Mutating a nanobody against an archaeal DNA-binding protein

A lone phenylalanine is the only aromatic residue in this mostly helical site on a DNA-binding protein from the TACK group. Around it lie aliphatic, polar and charged side chains. The binder is a 124-residue nanobody, numbered sequentially rather than by an antibody scheme. All structures and outcomes here come from computation, and no affinity has been measured.

Target: MDSDLQMSGYEPAKQSKEDEERRLLRLQILKIYLTSEARQRLNNVRMVRPELADFVENQIIQLASTGKLKRQITDEEVKEILSNIAEKERREFKIRRI

Starting nanobody: QVQLQESGGGLVQAGGSLRLSCATSTHLSGINLMAWFRQAPGKEREFVAVLDLIFRVADYANSVKNRFTISRDNAKNTVYLQMNSLKPEDTAVYYCAASDDDIFTDDPEVFDNWGQGTQVTVSS

A model of the two together, with the target as the first chain:
């Protein structure tokens, strides 16, 4: 019997006009400031480490909102950003072992 | 604790160029922000340039924009300040500073590691 489906979170938990508008604005900003190849790379990262993809996107949005980005971030630049984060994580792991 | 050592200061004629270096005791991957500040006699320390080492975004004080460039070494333990078209008003002690804060900023209170400073004197 499948009548219990009506009791579940069938309604979106956070849906509102304001939430949807913020989500669409976020997507629009990311399309402005990332090339399509850069966005694809971050989508691939999201499949493995969604928190990392969120961090990079949030920082790009913040930098864009303060006027510090003058052009789109390329795929090569995203690779470099990810490499810098990976190096930071390796250093933090090494410090914790002490 | 990160140890910072500036070098490259000196005497230069107006219109000349100078490159300052800031060597760090630790790999730059442990540092989020590197910045240059300067202090002339009788004045407060003022912001010159900042570099986010992860995202490679830089910002500059208006007085040095288009003349100064902050950059990092490929070896990643050194940050530079290339100073072109120097003016007597650029005469100051230049300090490098480091922060592990995530927020891109020119606020000196965010920087908790400072070098000893290097003197730059620009003669007219």
């Amino acid at each position: 019997m499948d009548s219990d489906l009506q009791m579940s979170g069938y309604e979106p938990a956070k849906q509102s006009k304001e939430d949807e508008e913020r989500r669409l604005l976020r997507l629009q900003i990311l399309k402005i400031y990332l090339t399509s190849e850069a966005r694809q790379r971050l989508n691939n990262v999201r499949m493995v480490r969604p928190e990392l993809a969120d961090f990079v996107e949030n920082q790009i949005i913040q930098l864009a909102s303060t006027g510090k980005l003058k052009r789109q971030i390329t795929d090569e630049e995203v690779k470099e950003i990810l490499s810098n984060i990976a190096e930071k994580e390796r250093r933090e792991f090494k410090i914790r072992r002490i | 604790q990160v140890q910072l050592q500036e070098s490259g200061g000196g005497l230069v004629q107006a219109g000349g160029s100078l490159r300052l270096s800031c060597a760090t005791s630790t790999h730059l991957s442990g540092i989020n922000l590197m910045a240059w500040f300067r202090q002339a006699p009788g004045k407060e320390r003022e912001f010159v340039a900042v570099l986010d080492l992860i995202f490679r975004v830089a910002d500059y004080a208006n007085s040095v924009k288009n003349r100064f460039t902050i950059s990092r070494d490929n070896a990643k333990n050194t940050v530079y300040l290339q100073m072109n078209s120097l003016k007597p008003e650029d005469t100051a002690v230049y300090y490098c500073a480091a922060s592990d804060d995530d927020i891109f900023t020119d606020d000196p209170e965010v920087f908790d590691n400072w070098g000893q400073g290097t003197q730059v004197t620009v003669s007219s």

Each trial mutates the current lead, which at first is the starting nanobody.

Trial 1 pairs S29N with N32A in CDR1, where Ser29 rests against the target's Glu87 and Asn32 hydrogen-bonds to its Lys88. The pair is predicted to make no real difference to binding. Asn29 keeps the Glu87 contact while Ala32 only grazes Lys88, so that hydrogen bond looks dispensable. Neither mutation is kept.

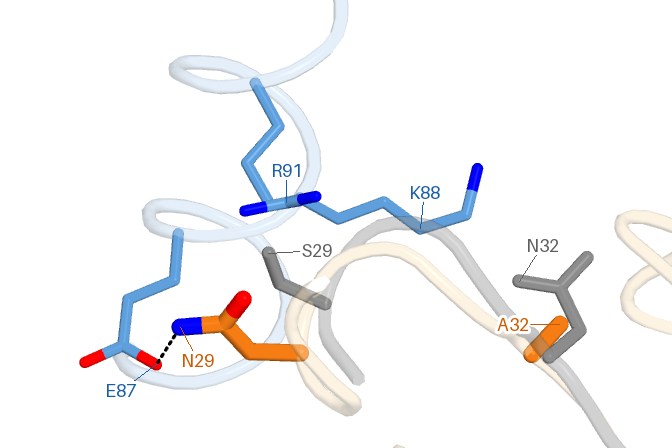
S29N and N32A near the target's Glu87, Lys88 and Arg91, with old side chains gray, new ones orange and target residues blue. Each close-up shows one of several predicted models, with close polar atoms joined by dashes; only those that persist from model to model count as bonds in the text.

Trial 2 is R56W in CDR2, replacing an arginine that forms a salt bridge with the target's Glu80. With this mutation, predicted affinity slips. Tryptophan lies against the target's Glu77 and Glu80, and a bulky, uncharged ring probably suits that acidic surface poorly.

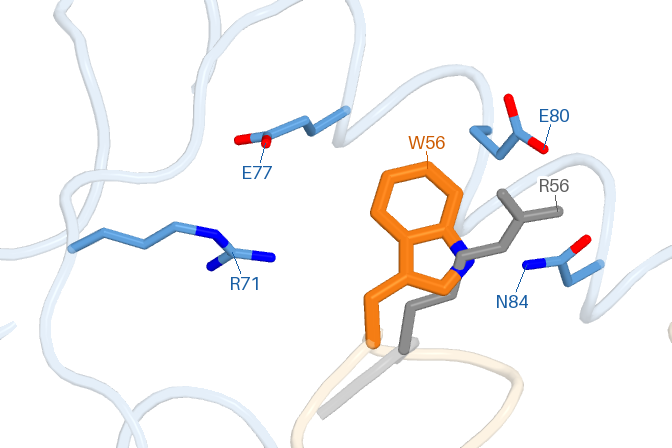
R56W beside the target's Glu77 and Glu80.

Trial 3 combines F55T and R56N. Next to Arg56 and its salt bridge, the binder's Phe55 nestles among the target's Phe55, Val56, Gln59, Ile60, Leu63 and Ile81. The modelled complex holds together less tightly than with the current lead. Thr55 reaches only Leu63, and Asn56 hydrogen-bonds to Glu80. New contacts appear from the binder's Ser29 and Ile54, but they seem not to cover the losses, which could come from either mutation.

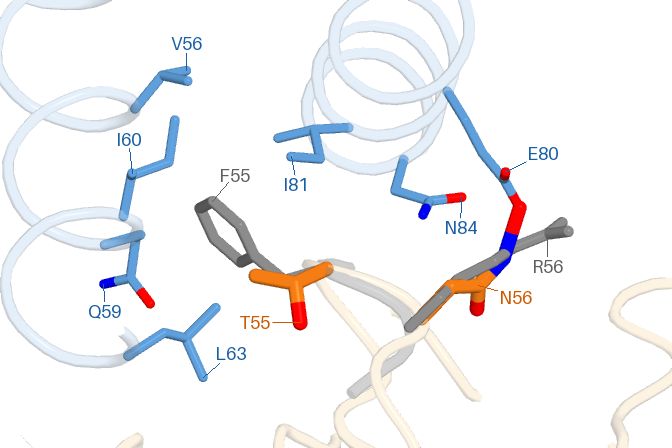
F55T and R56N with the target's Ile60, Leu63, Glu80 and Ile81.

Trial 4 is G30L, at a CDR1 glycine with no steady target contact. The mutation is predicted to improve binding. Leucine packs against the target's Arg91, Glu92 and Ile95, probably burying surface that glycine cannot reach, since even charged side chains have hydrocarbon stems. This variant becomes the current lead.

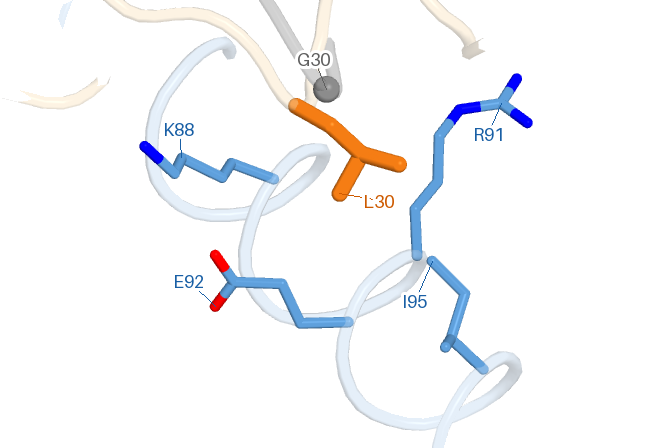
G30L near the target's Arg91, Glu92 and Ile95.

Trial 5 takes F55T alone, replacing the ring that sits in the target's hydrophobic patch around Ile60, Leu63 and Ile81. Here the computed affinity falls steeply. No reliable binding pose emerges, which suggests that a small, partly polar side chain cannot anchor CDR2.

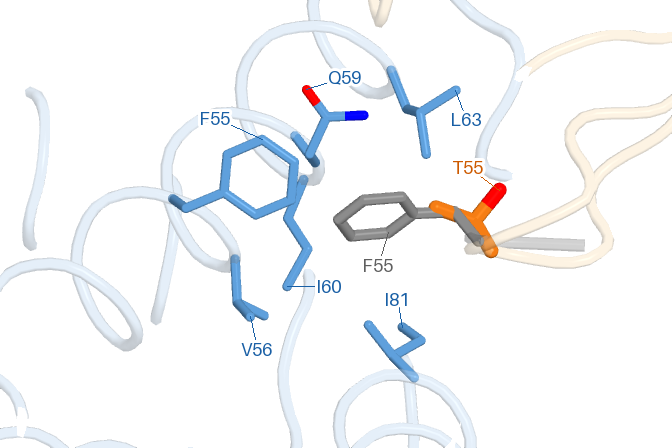
F55T among the target's Phe55, Val56, Ile60, Leu63 and Ile81.

Trial 6, F55Y, adds a hydroxyl to that same ring in the hydrophobic patch. The variant is predicted to bind far less tightly than the current lead. Tyrosine still meets the target's Gln59, Ile60, Leu63 and Ile81, but loses its Phe55 and Val56. The pocket likely has neither room nor a partner for the hydroxyl.

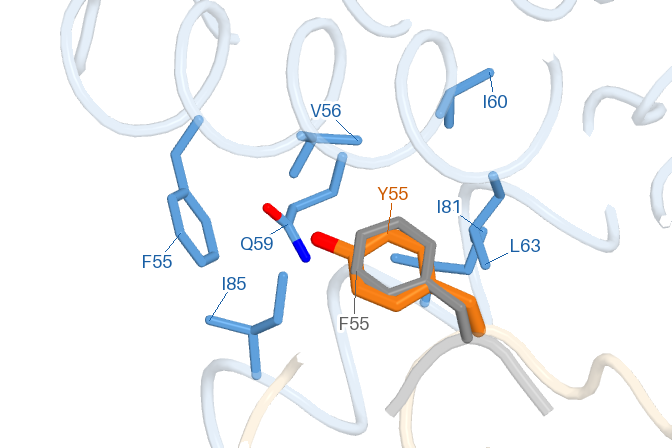
F55Y with the target's Phe55, Val56, Gln59 and Ile60.

Trial 7 is I54V in CDR2. Ile54 touches the target's Ile85, and its backbone hydrogen-bonds to the target's Asn84. The mutation is expected to impair binding. Valine keeps both interactions, so the contacts do not explain the result, though one carbon fewer may mean a looser fit.

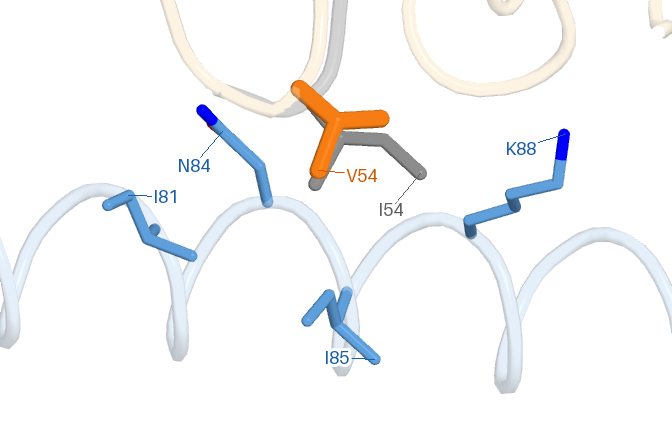
I54V beside the target's Asn84 and Ile85.

Trial 8 is I103L in CDR3, where the isoleucine just brushes the target's Gln62. Predicted affinity is preserved. Leucine settles more fully against Gln62, but nonpolar contact with this polar residue seems to be worth little. The current lead stays.

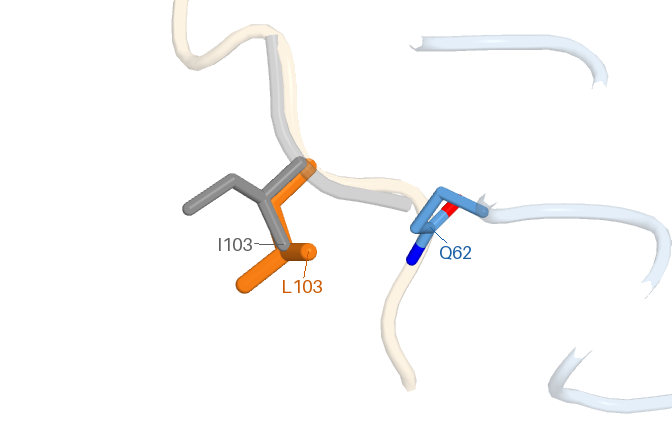
I103L next to the target's Gln62.

Trial 9, F55I, puts an aliphatic side chain in place of the CDR2 ring that spans the target's hydrophobic patch. The modelled complex is much weaker than with the current lead. Isoleucine retains the target's Gln59, Leu63 and Ile81 but misses its Phe55, Val56 and Ile60. Being hydrophobic is apparently not enough without the ring's reach and flat shape.

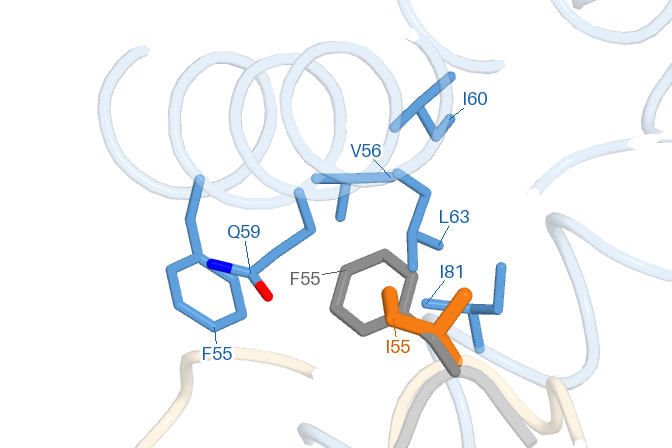
F55I among the target's Phe55, Val56, Ile60, Leu63 and Ile81.

Trial 10 is F55Q, exchanging the same pocket-filling ring for a flexible amide. This is predicted to impair binding severely. The binder finds no dependable pose, plausibly because burying an amide among nonpolar residues costs it its hydrogen bonds to water.

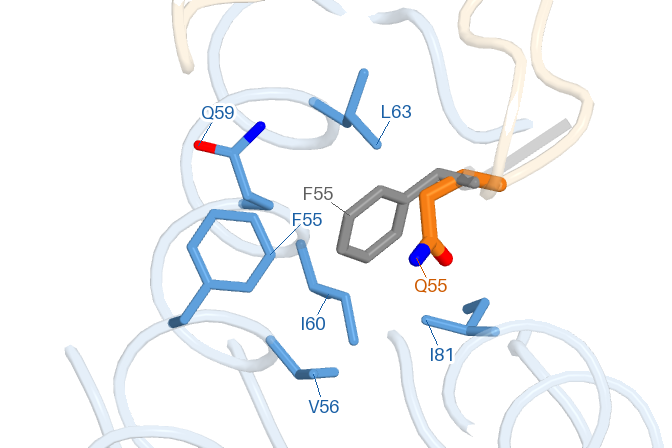
F55Q, laid onto the earlier design's pose, with the target's Phe55, Ile60, Leu63 and Ile81.

Trial 11 combines S29R in CDR1 with D100Y in CDR3. Ser29 now touches the target's Glu87 and hydrogen-bonds to its Arg91, while Asp100 skims its Lys88. With both mutations, computed affinity drops sharply. Arg29 makes only glancing contact with Glu87 and Lys88, and Tyr100 has no steady partner. Adding positive charge and removing negative charge near a lysine and an arginine could hurt, but the two effects cannot be separated.

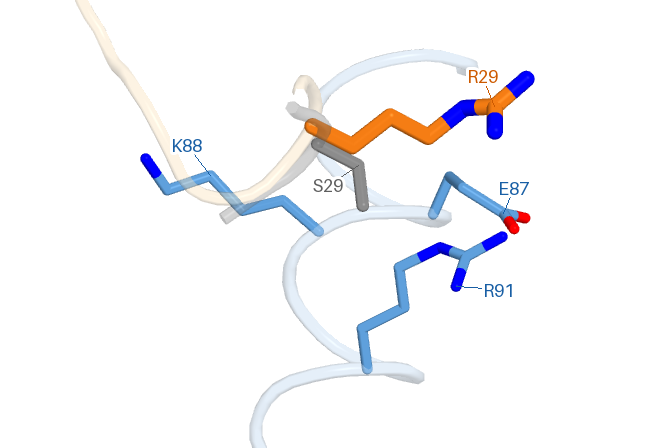
S29R near the target's Glu87, Lys88 and Arg91.

Trial 12 is S29V, at the same serine beside the target's Glu87 and Arg91. The variant is predicted to bind about as tightly as the current lead. Valine gives up the hydrogen bond and lies against the target's Asn84, Glu87 and Lys88, apparently an even trade. It is not carried forward.

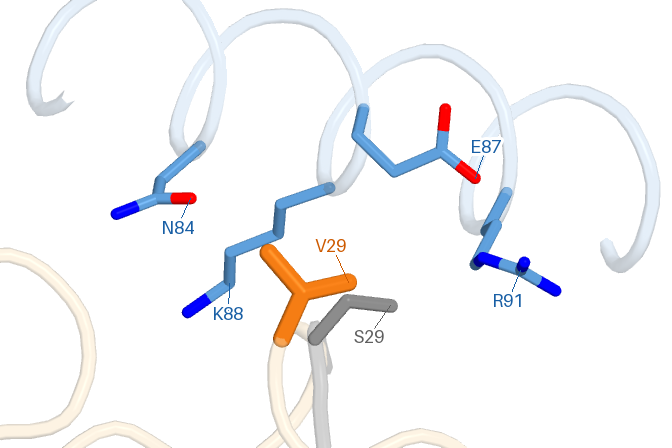
S29V with the target's Asn84, Glu87, Lys88 and Arg91.

Trial 13 pairs L28D in CDR1 with R56V in CDR2. Leu28 has no steady target contact, and Arg56 has its salt bridge to the target's Glu80. Together they are predicted to improve binding. Asp28 forms a salt bridge with the target's Lys94, and the binder's Val56 rests on Glu80. Framework residues Arg72 and Lys76 gain hydrogen bonds to the target's Asn84, while the binder's His27 and Ser29 lose interactions with the target's Arg91. The binder seems to resettle, and neither mutation can take sole credit. Both enter the current lead.

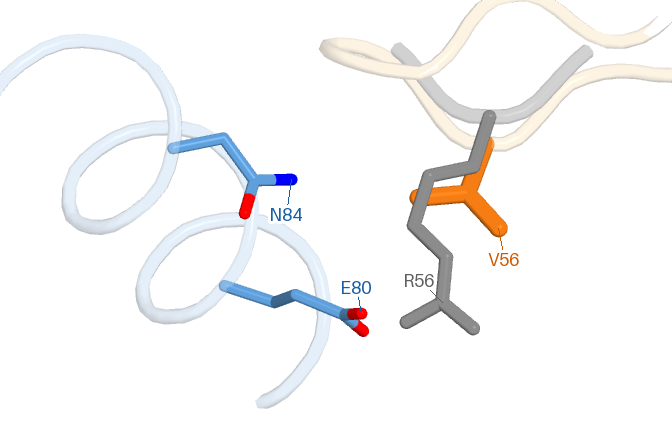
R56V beside the target's Glu80 and Asn84.

Trial 14 is F104H in CDR3, where Phe104 lies against the target's Leu63 and Lys68. Modelled affinity falls a long way. Histidine keeps Lys68 but loses Leu63, probably because its smaller, polar ring is a poor cover for a leucine.

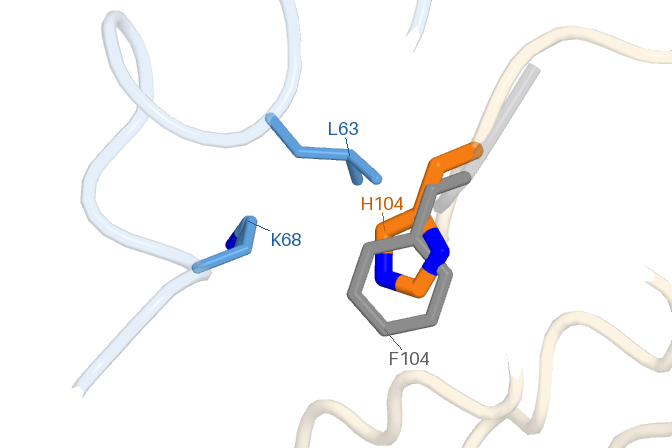
F104H with the target's Leu63 and Lys68.

Trial 15, D28I, replaces the aspartate paired with the target's Lys94. The predicted complex is about as tight as with the current lead. Ile28 has no steady contact, the binder's His27 and Ser29 return to the target's Arg91 and Glu87 respectively, and framework Lys76 loses its bond to the target's Asn84. The salt bridge therefore looks optional, although Asp28 stays.

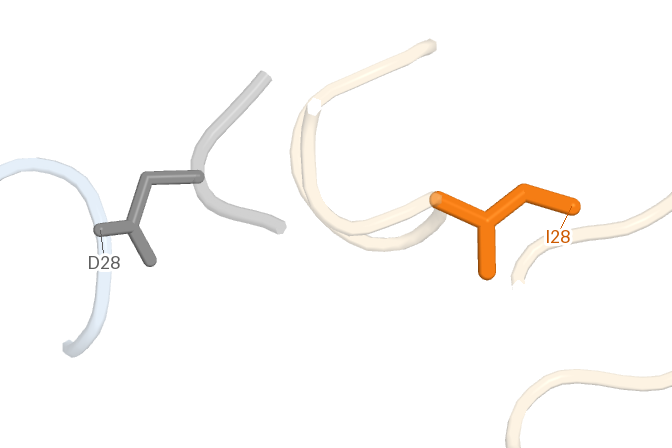
D28I, with the old binder laid onto the new pose and no target residue close enough to draw.

Trial 16 is S29L, at a serine that now makes a backbone hydrogen bond with the target's Arg91. The mutation is expected to leave binding much the same. Leucine packs against Arg91 instead, and the binder's Lys76 again lets go of the target's Asn84. This position seems to tolerate varied uncharged side chains, and serine remains.

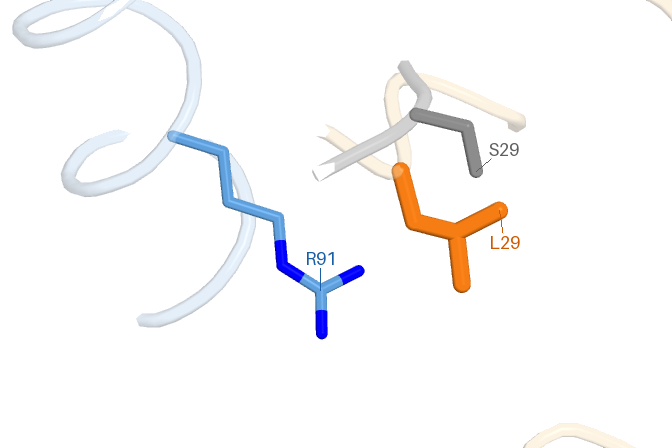
S29L next to the target's Arg91.

Trial 17, F104D, puts an acid in place of the CDR3 ring touching the target's Leu63 and Lys68. Predicted affinity declines. Aspartate gains a salt bridge to Lys68 but, like histidine, loses Leu63. The charge pair may explain why the loss is milder than with histidine, yet it does not appear to replace the hydrophobic contact.

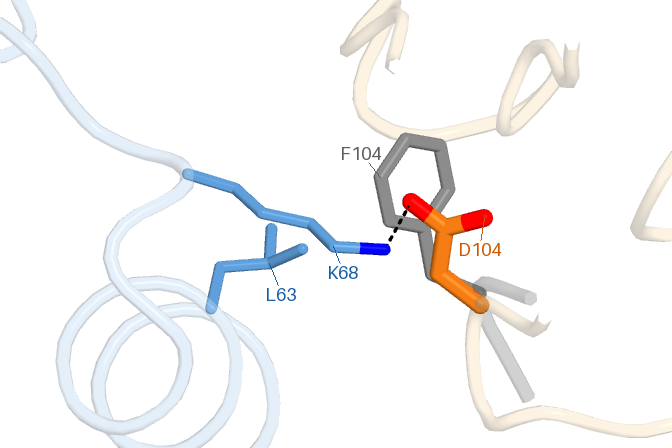
F104D with the target's Leu63 and Lys68.

Trial 18 is I31P, at a CDR1 isoleucine with no steady target contact. The variant is predicted to bind more tightly than the current lead. Proline itself hardly reaches the target's Lys88, but the binder's Leu30 leaves the target's Arg91 and Glu92 for Glu87 and Lys88, adding a backbone hydrogen bond to Lys88. The Asp28 salt bridge disappears. Proline restricts the backbone, so the gain likely comes from reshaping the loop. This becomes the current lead.

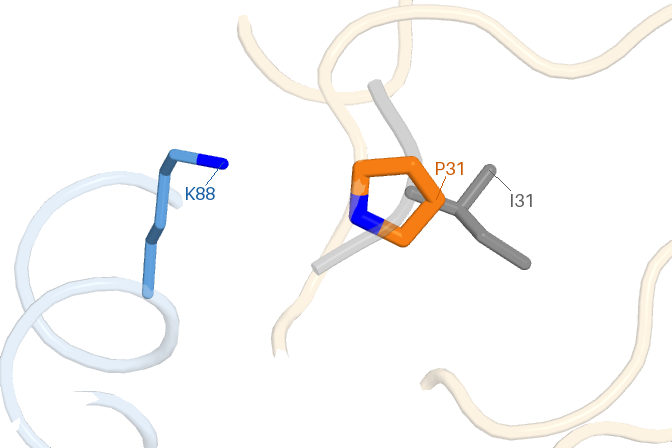
I31P near the target's Lys88.

Trial 19 is L30Q, replacing the leucine that now lies on the target's Glu87 and Lys88. The mutation is predicted to weaken binding. Glutamine keeps the backbone hydrogen bond but loses the packing, which suggests that a nonpolar side chain matters here. Elsewhere, the binder's Val57 gains contact with the target's Leu63, and its Lys76 loses a hydrogen bond to the target's Ser83. Leucine stays.

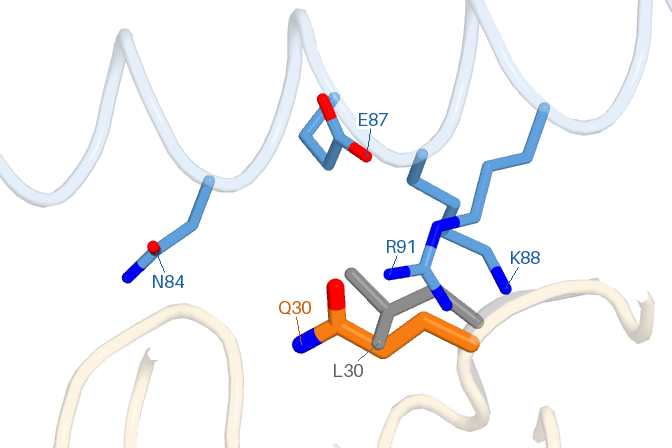
L30Q with the target's Glu87 and Lys88.

The best design overall comes from trial 18 and carries L28D, G30L, I31P and R56V. It has a confidently modelled interface and is predicted to bind far better than the starting nanobody.

Final nanobody: QVQLQESGGGLVQAGGSLRLSCATSTHDSLPNLMAWFRQAPGKEREFVAVLDLIFVVADYANSVKNRFTISRDNAKNTVYLQMNSLKPEDTAVYYCAASDDDIFTDDPEVFDNWGQGTQVTVSS

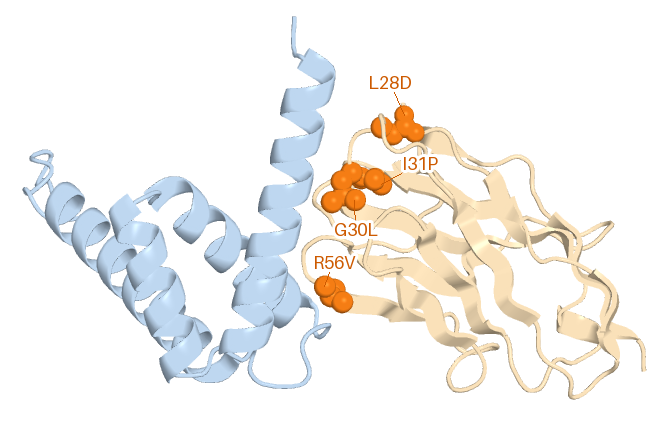
The final complex, with the target pale blue, the binder pale orange and side chains that differ from the start shown as orange spheres.

Above all, the predictions favor phenylalanine at binder position 55, filling the patch around the target's Phe55, Val56, Ile60, Leu63 and Ile81. Smaller, polar and hydroxyl-bearing replacements all fare badly. They also favor Phe104 over the target's Leu63 and Lys68, isoleucine rather than valine at binder position 54, and a nonpolar Leu30 followed by Pro31 in CDR1.

Polar contacts surround these anchors in the final model. The target's Asn84 hydrogen-bonds with the CDR2 backbone and framework Arg72 and Lys76, and its Arg91 with framework residues 75 to 77. The binder's Asp59 and Asp100 pair with the target's Lys68 and Lys88 respectively. Most of these contacts are not tested individually.

Binder positions 28, 29 and 103 look more forgiving, and position 56 accepts valine, at least in the combinations tried. The predictions argue against tryptophan at 56, against combining S29R with D100Y, and against giving up a well-fitted hydrophobic side chain for a polar one, even when it brings a salt bridge.